# Mutating a nanobody against CutA, round by round

The target is the bacterial divalent-cation tolerance protein CutA.

Target sequence: MADAVLVLTTVADDEHAERLPRLLIEERLAACVNVYPSMISIYHWKGRIERDAERQVVIKTTRARLEKLERRLKESHPYELPEFLVLNTDGGSDAYLNWVDEETR

Starting nanobody sequence: QVQLVESGGGLVQAGGSLRLSCAASGITDEINWMGWYRQAPGKERELVAGINVKYGSTYYADSVKGRFTISRDNAKNTVYLQMNSLKPEDTAVYYCAAILGRGRSNRYWGQGTQVTVSS

Folding the sequences together gives this model.
Amino acid sequence: MADAVLVLTTVADDEHAERLPRLLIEERLAACVNVYPSMISIYHWKGRIERDAERQVVIKTTRARLEKLERRLKESHPYELPEFLVLNTDGGSDAYLNWVDEETR
Amino acid sequence: QVQLVESGGGLVQAGGSLRLSCAASGITDEINWMGWYRQAPGKERELVAGINVKYGSTYYADSVKGRFTISRDNAKNTVYLQMNSLKPEDTAVYYCAAILGRGRSNRYWGQGTQVTVSS
């Protein structure tokens, strides 16, 4: 039974919002990648408070893929410090979990 | 601030080659990603090739895979786009872009260089 996890990352509101998800799917590092509508991010960065338009990205994958996913995302992401936060799932439907496992093999 | 200056564009016959250069100046040690975009008349600007400065990982649009190669020098202040087997549909203004930090406000553009491929 696959151990499904969600991984959060963020991209700018630009063409990378499609490029990065497509790369992850093509390399079978994720079964699905959700890219949410544009949002405002406010954060400290190198001594200043920044305000940017960004898009939240949710990656549906398995725990077995996490190490490779993190390496590949770091290599391909245009940000200096890309978000990589892992959220555990408490379960899911058998059919959905099987699909996630099959698409990340 | 970062300034980007493209060079190497021109007119070339189909099947020919061109090499574009993009020289970066300013706060270049904060550049994390550089890429080449192109914009043909009446079309949207599209990402053609990109390179992660830290890791060296590259990206290519499907339309140019196997024909174009992006690279950078040892100092990482200049990126190149080697364009081989050029086709008339590669005709466009080519722009260099650099990303510092994160977010959209930290992306910088060059002035563009025209590439024209005649049949």

All structures and outcomes here are computational predictions, and none has been tested experimentally.

## Round 1

Mutating the nanobody's Tyr59 to Trp (numbering runs sequentially along each chain) gives a predicted gain over the starting design. Both rings at this CDR2 position lie against CutA's Arg19, and the larger indole probably offers the arginine a broader surface. This variant becomes the current lead.

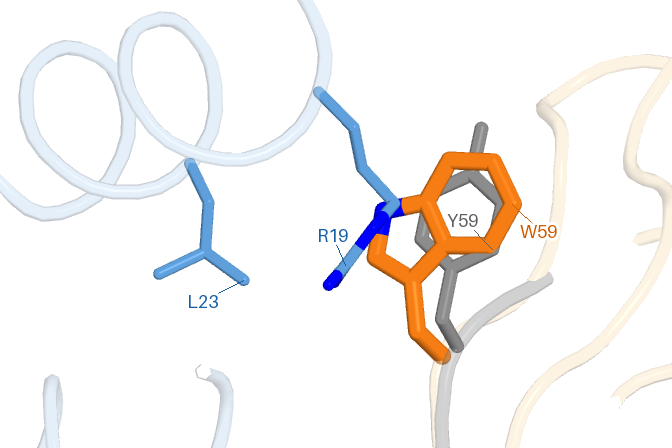
Tyr59 to Trp beside CutA's Arg19 and Leu23, with the old side chain gray, the new one orange and target residues blue. In every panel, a dashed line is a polar contact in that particular model; the text follows the consensus of the predictions, so the two can differ.

## Round 2

Arg102 to Tyr, in CDR3, is predicted to diminish binding. Tyrosine still meets CutA's Tyr43 and Tyr79 and adds Trp45 and Leu81, but gives up the salt bridge to Glu54. The nanobody's Asn32 also loses its hydrogen bonds to the target backbone. The extra packing apparently cannot repay these polar losses.

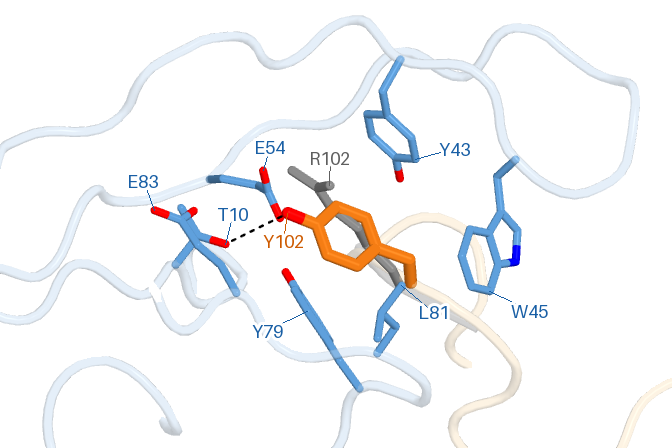
Arg102 to Tyr among CutA's Tyr43, Trp45, Glu54, Tyr79 and Leu81.

## Round 3

Arg104 to Lys, also in CDR3, is predicted to be tolerated, with no clear change. Lysine keeps the hydrogen bond to the backbone of CutA's Asp13 and adds contacts with Asp13 and Asp52, while the nanobody's Leu47 leaves CutA's Glu15. The lead keeps arginine.

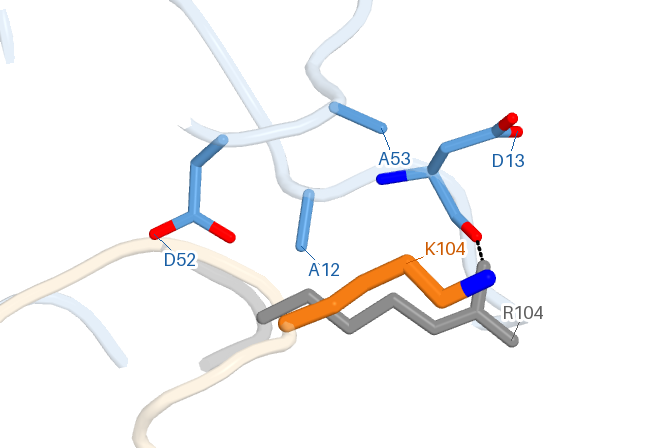
Arg104 to Lys near CutA's Asp13 and Asp52.

## Round 4

Changing Arg104 to Ser leaves predicted binding about level. Serine loses the hydrogen bond to CutA's Asp13 and only grazes Ala12, Asp52 and Ala53, so neither that bond nor the positive charge seems essential here. The lead is unchanged.

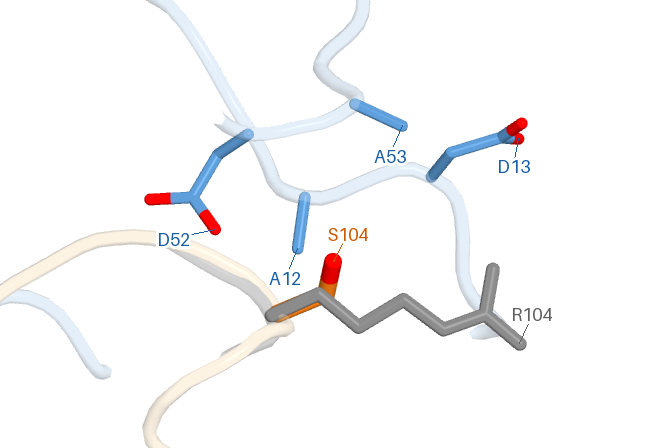
Arg104 to Ser near CutA's Ala12, Asp13, Asp52 and Ala53.

## Round 5

Trp59 to Ser brings a large predicted loss. Serine can hydrogen-bond to CutA's Arg19 but has no ring to lay against it. With tryptophan ahead of both tyrosine and serine, aromatic surface looks like what matters, and Trp59 stays.

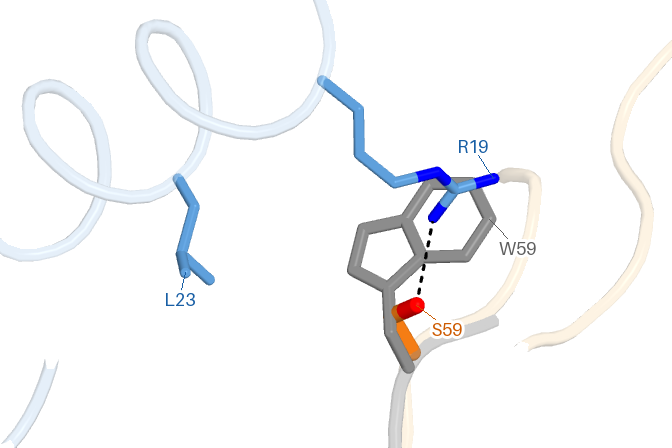
Trp59 to Ser beside CutA's Arg19 and Leu23.

## Round 6

Ile99 to Glu, in CDR3, is predicted to boost binding and joins the current lead. A nonpolar contact with CutA's Pro78 gives way to a hydrogen bond with His16, and the nanobody's Trp33 now reaches the target's Arg19 and Ser76. These gains seem to outweigh the repulsion expected from placing Glu99 near CutA's Asp14 and Glu15, and framework Asp62 near CutA's Glu26.

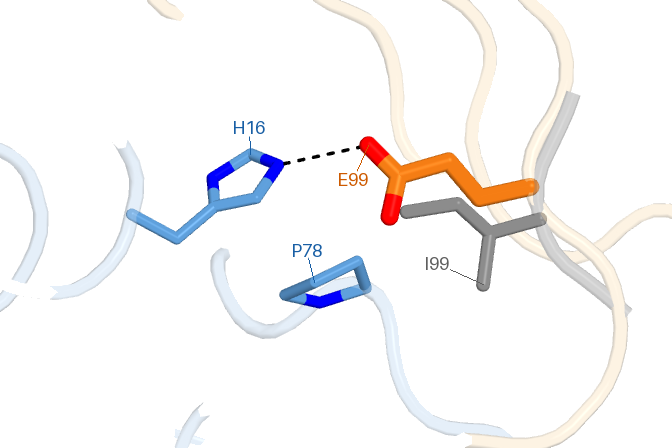
Ile99 to Glu with CutA's His16 and Pro78.

## Round 7

Together, Glu99 to Asp, Arg102 to Lys and Arg107 to Ile are predicted to be severely damaging. The nanobody can no longer be placed reliably, so there are no new contacts to read. In the lead, these CDR3 residues bond to CutA's His16, Glu54 and the Asp14–Glu15 pair, respectively. Isoleucine cannot form salt bridges, but the three effects are not separable here.

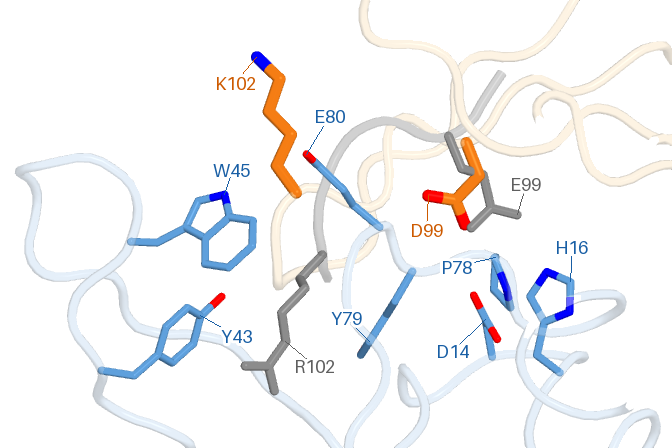
Arg102 to Lys and Glu99 to Asp, with CutA's Asp14, His16, Tyr43 and Tyr79.

## Round 8

Combining Trp59 to Tyr, Glu99 to Ile and Gly103 to Ser produces a large predicted loss. The first two undo the earlier gains, and the hydrogen bond to CutA's His16 disappears. Ser103 only brushes the target's Tyr43, Trp45 and Glu50, and its own share is unclear. New salt bridges, from the nanobody's Asp29 and Arg104 to CutA's Lys46 and Glu54 respectively, do not rescue the design.

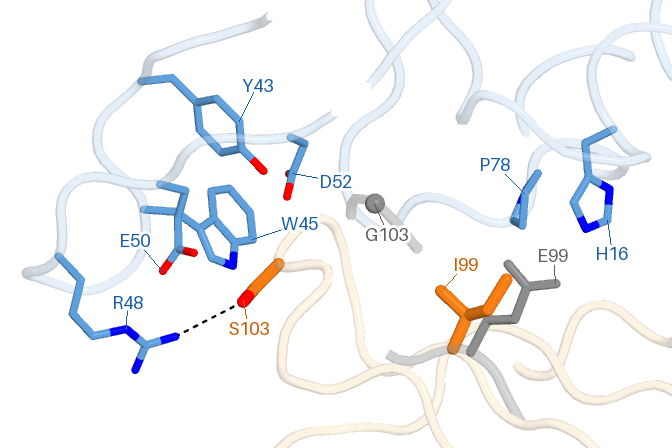
Glu99 to Ile and Gly103 to Ser, with CutA's His16, Tyr43, Trp45, Glu50 and Pro78.

## Round 9

Arg107 to Pro is predicted to diminish binding sharply, leaving no trustworthy binding geometry. The lead's arginine pairs with CutA's Asp14 and Glu15. Proline removes that charge and also constrains the CDR3 backbone, and either could be responsible.

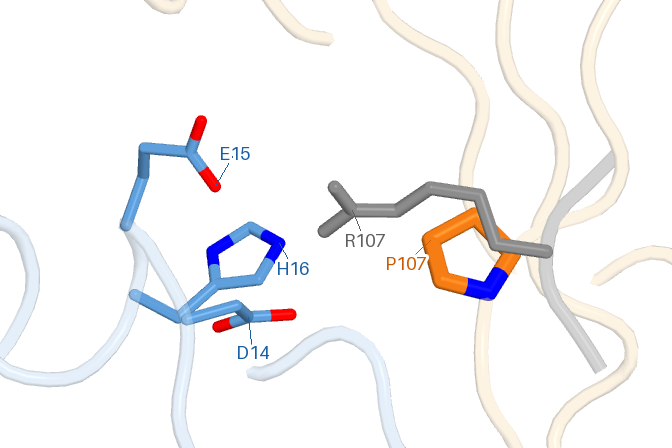
Arg107 to Pro beside CutA's Asp14, Glu15 and His16.

## Round 10

With Arg107 to Lys, predicted binding is essentially unchanged. Lysine preserves the salt bridges to CutA's Asp14 and Glu15. Set beside the proline and isoleucine variants, this suggests that the acidic pair wants a positive partner and accepts either kind. The lead retains arginine.

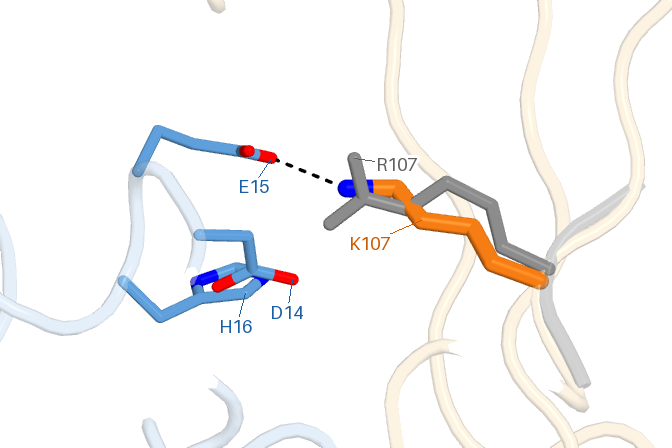
Arg107 to Lys beside CutA's Asp14, Glu15 and His16.

## Round 11

Ser57 to Thr, Gly101 to Tyr and Arg107 to Lys are jointly predicted to be advantageous, and all three enter the current lead. Where glycine hardly reached the target, Tyr101 rests against CutA's Trp45 and Glu80, hydrogen-bonds to Glu50 and pairs backbone to backbone with Glu80. Thr57, in CDR2, touches CutA's Glu75 without serine's hydrogen bond, and Lys107 keeps the salt bridges.

Since the lysine was neutral alone, the tyrosine is the likeliest source of the gain, although no variant separates it from the threonine.

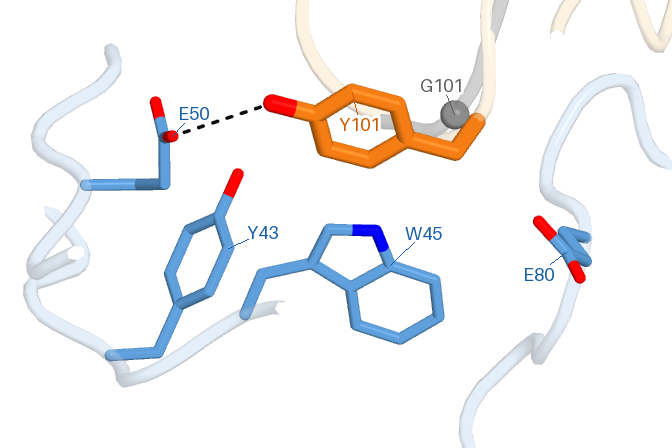
Gly101 to Tyr among CutA's Tyr43, Trp45, Glu50 and Glu80.

## Round 12

Tyr55 to Arg, in CDR2, causes a large predicted loss. Arginine still lies along CutA's Lys74 and Glu75, but brings a positive charge close to that lysine. The nanobody's Asn52 loses its packing against CutA's Glu75 and trades a hydrogen bond to the His77 backbone for one to Lys74's. Repulsion and the missing ring plausibly unsettle the loop.

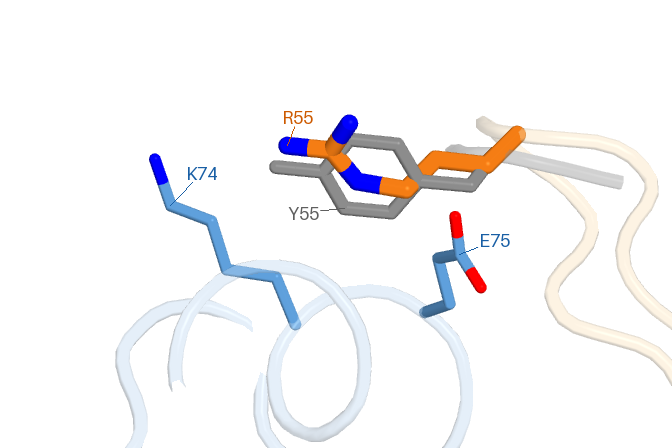
Tyr55 to Arg against CutA's Lys74 and Glu75.

## Round 13

The combination of Tyr55 to Arg, Glu99 to Asp and Ser105 to Ala is predicted to be very damaging. Arg55 again sits by CutA's Lys74 and, judging from round 12, could suffice to explain it. The shorter Asp99 also misses the target's His16, while Ala105 holds the target's Asp52 only through a backbone hydrogen bond. Their separate costs are unknown.

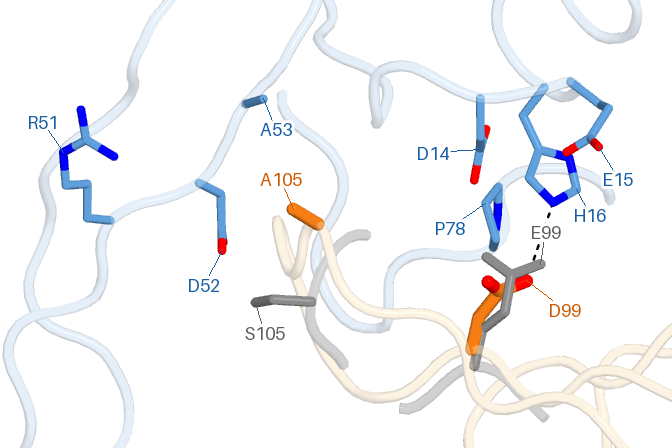
Glu99 to Asp and Ser105 to Ala, with CutA's Asp14, His16, Asp52 and Pro78.

## Round 14

Mutating Asn32 to Arg, Asn52 to Asp and Tyr101 to Leu, one in each CDR, gives a steep predicted loss. The modelled complex is too uncertain to assign blame. In the lead, Asn32 hydrogen-bonds to CutA's backbone at Pro78 and Tyr79, and Asn52 does so at Glu75 and His77. Arginine may be too bulky, aspartate lacks the amide donor, and leucine cannot hydrogen-bond to CutA's Glu50.

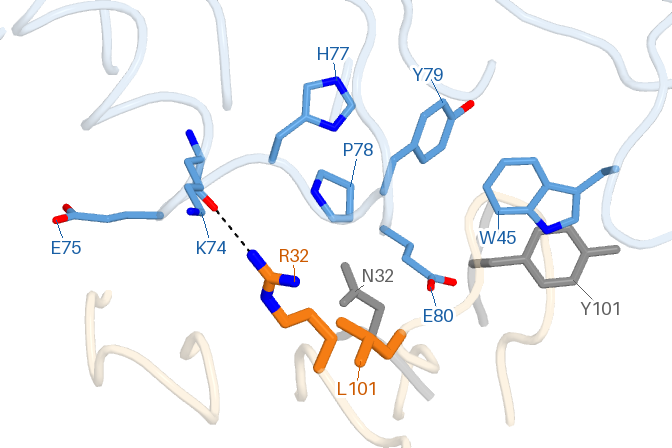
Asn32 to Arg and Tyr101 to Leu, with CutA's Trp45, Pro78, Tyr79 and Glu80.

## Round 15

On its own, Glu99 to Ile is predicted to diminish binding. Isoleucine returns to CutA's Pro78 at the expense of the His16 hydrogen bond, and the nanobody's Trp33 lets go of the target's Arg19 and Ser76. This mirrors round 6: relieving the like charges does not appear to compensate.

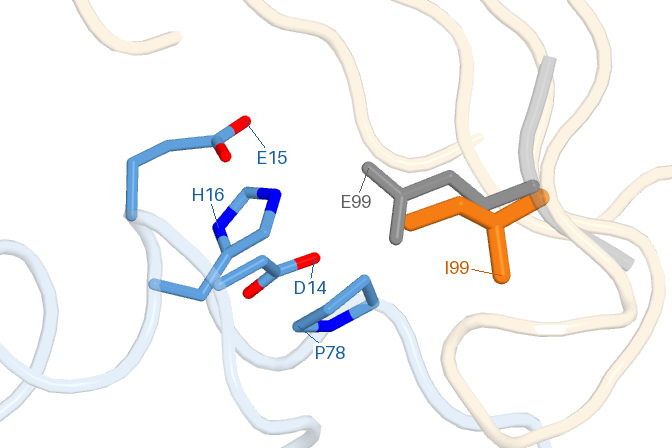
Glu99 to Ile near CutA's Asp14, Glu15, His16 and Pro78.

## Round 16

Leu100 to Trp, Tyr101 to Arg and Arg102 to Asn add up to a predicted loss. Trp100 finds no lasting partner, Arg101 merely skims the surface the tyrosine occupied, and Asn102 touches CutA's Tyr43 and Trp45 but forfeits the Glu54 salt bridge. Any of the three could contribute.

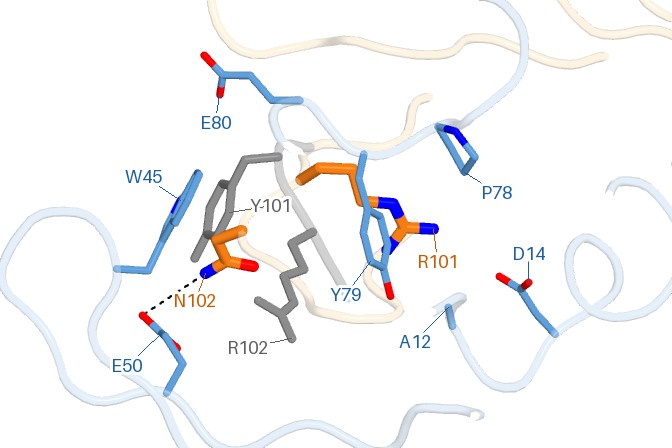
Tyr101 to Arg and Arg102 to Asn, with CutA's Trp45, Glu50, Tyr79 and Glu80.

## Round 17

Leu100 to Tyr is predicted to be strongly damaging. Direct contacts do not explain this, since leucine only grazes CutA's Pro78 and tyrosine makes no consistent contact. The nanobody's Tyr101 and Arg104 lose their hydrogen bonds to the target's Glu80 and Asp13, which hints at a shift in CDR3.

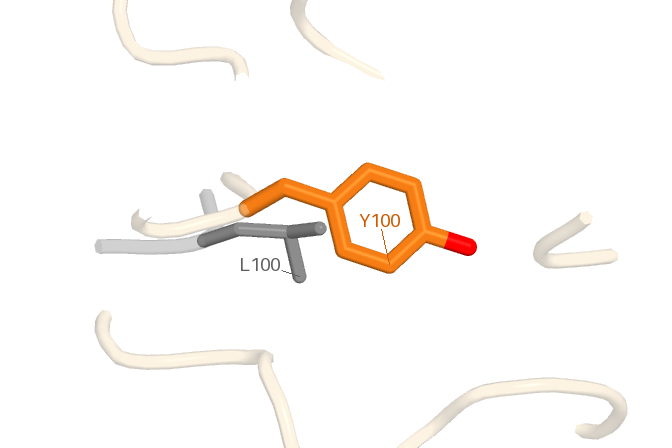
Leu100 to Tyr, with no CutA residue near enough to be drawn.

## Round 18

Arg102 to Lys results in a predicted loss, so the lead stands. Lysine keeps the contacts with CutA's Tyr43 and Tyr79 and the Glu54 salt bridge, so charge alone is apparently not enough. The nanobody's Tyr101 and Arg104 lose the same bonds as in round 17, suggesting that arginine's shape helps seat the loop.

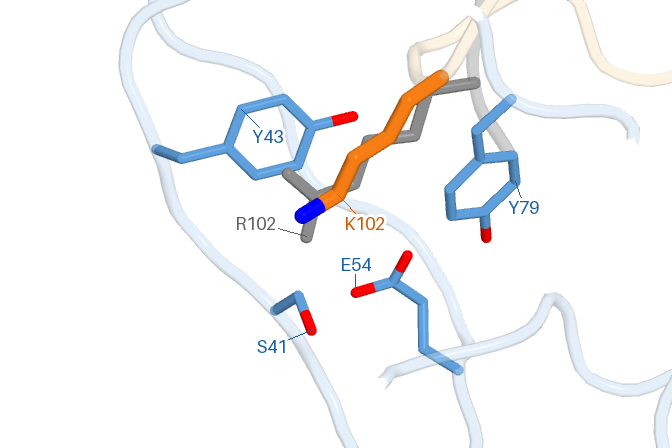
Arg102 to Lys among CutA's Ser41, Tyr43, Glu54 and Tyr79.

## What CutA wants from a binder

The best design is the lead from round 11, a large predicted gain over the start. It carries Ser57 to Thr, Tyr59 to Trp, Ile99 to Glu, Gly101 to Tyr and Arg107 to Lys, and its interface is modelled with confidence.

Final nanobody sequence: QVQLVESGGGLVQAGGSLRLSCAASGITDEINWMGWYRQAPGKERELVAGINVKYGTTWYADSVKGRFTISRDNAKNTVYLQMNSLKPEDTAVYYCAAELYRGRSNKYWGQGTQVTVSS

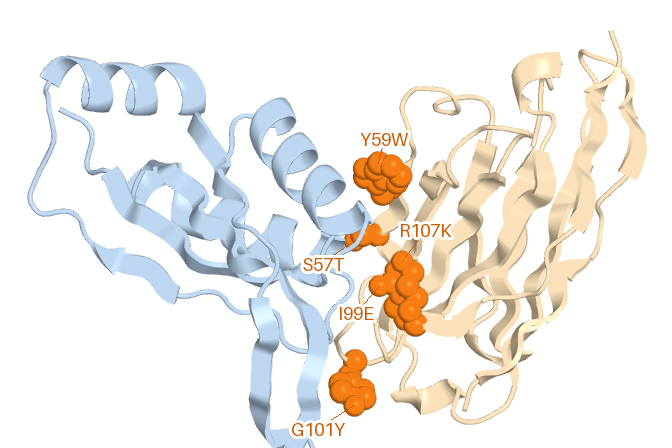
The final complex, with CutA pale blue, the nanobody pale orange and the mutated side chains as orange spheres.

In CDR2, the predictions favor aromatic rings against CutA's long basic side chains: Trp59 on the target's Arg19, and Tyr55 along its Lys74. The nanobody's Asn32 and Asn52 hold the target backbone and Trp33 covers CutA's His16 and Pro78, although none of these three is tested alone.

In CDR3, they favor Glu99 for CutA's His16, arginine specifically at 102 for the target's Tyr43, Tyr79 and Glu54, and either arginine or lysine at 107 for its Asp14 and Glu15. Tyr101 probably helps by spanning CutA's Trp45, Glu50 and Glu80, while nanobody position 104 accepts lysine or serine.

The predictions argue against a small side chain at 59, a positive one at 55, proline at 107, and tyrosine in place of Leu100, which seems to matter despite hardly meeting the target.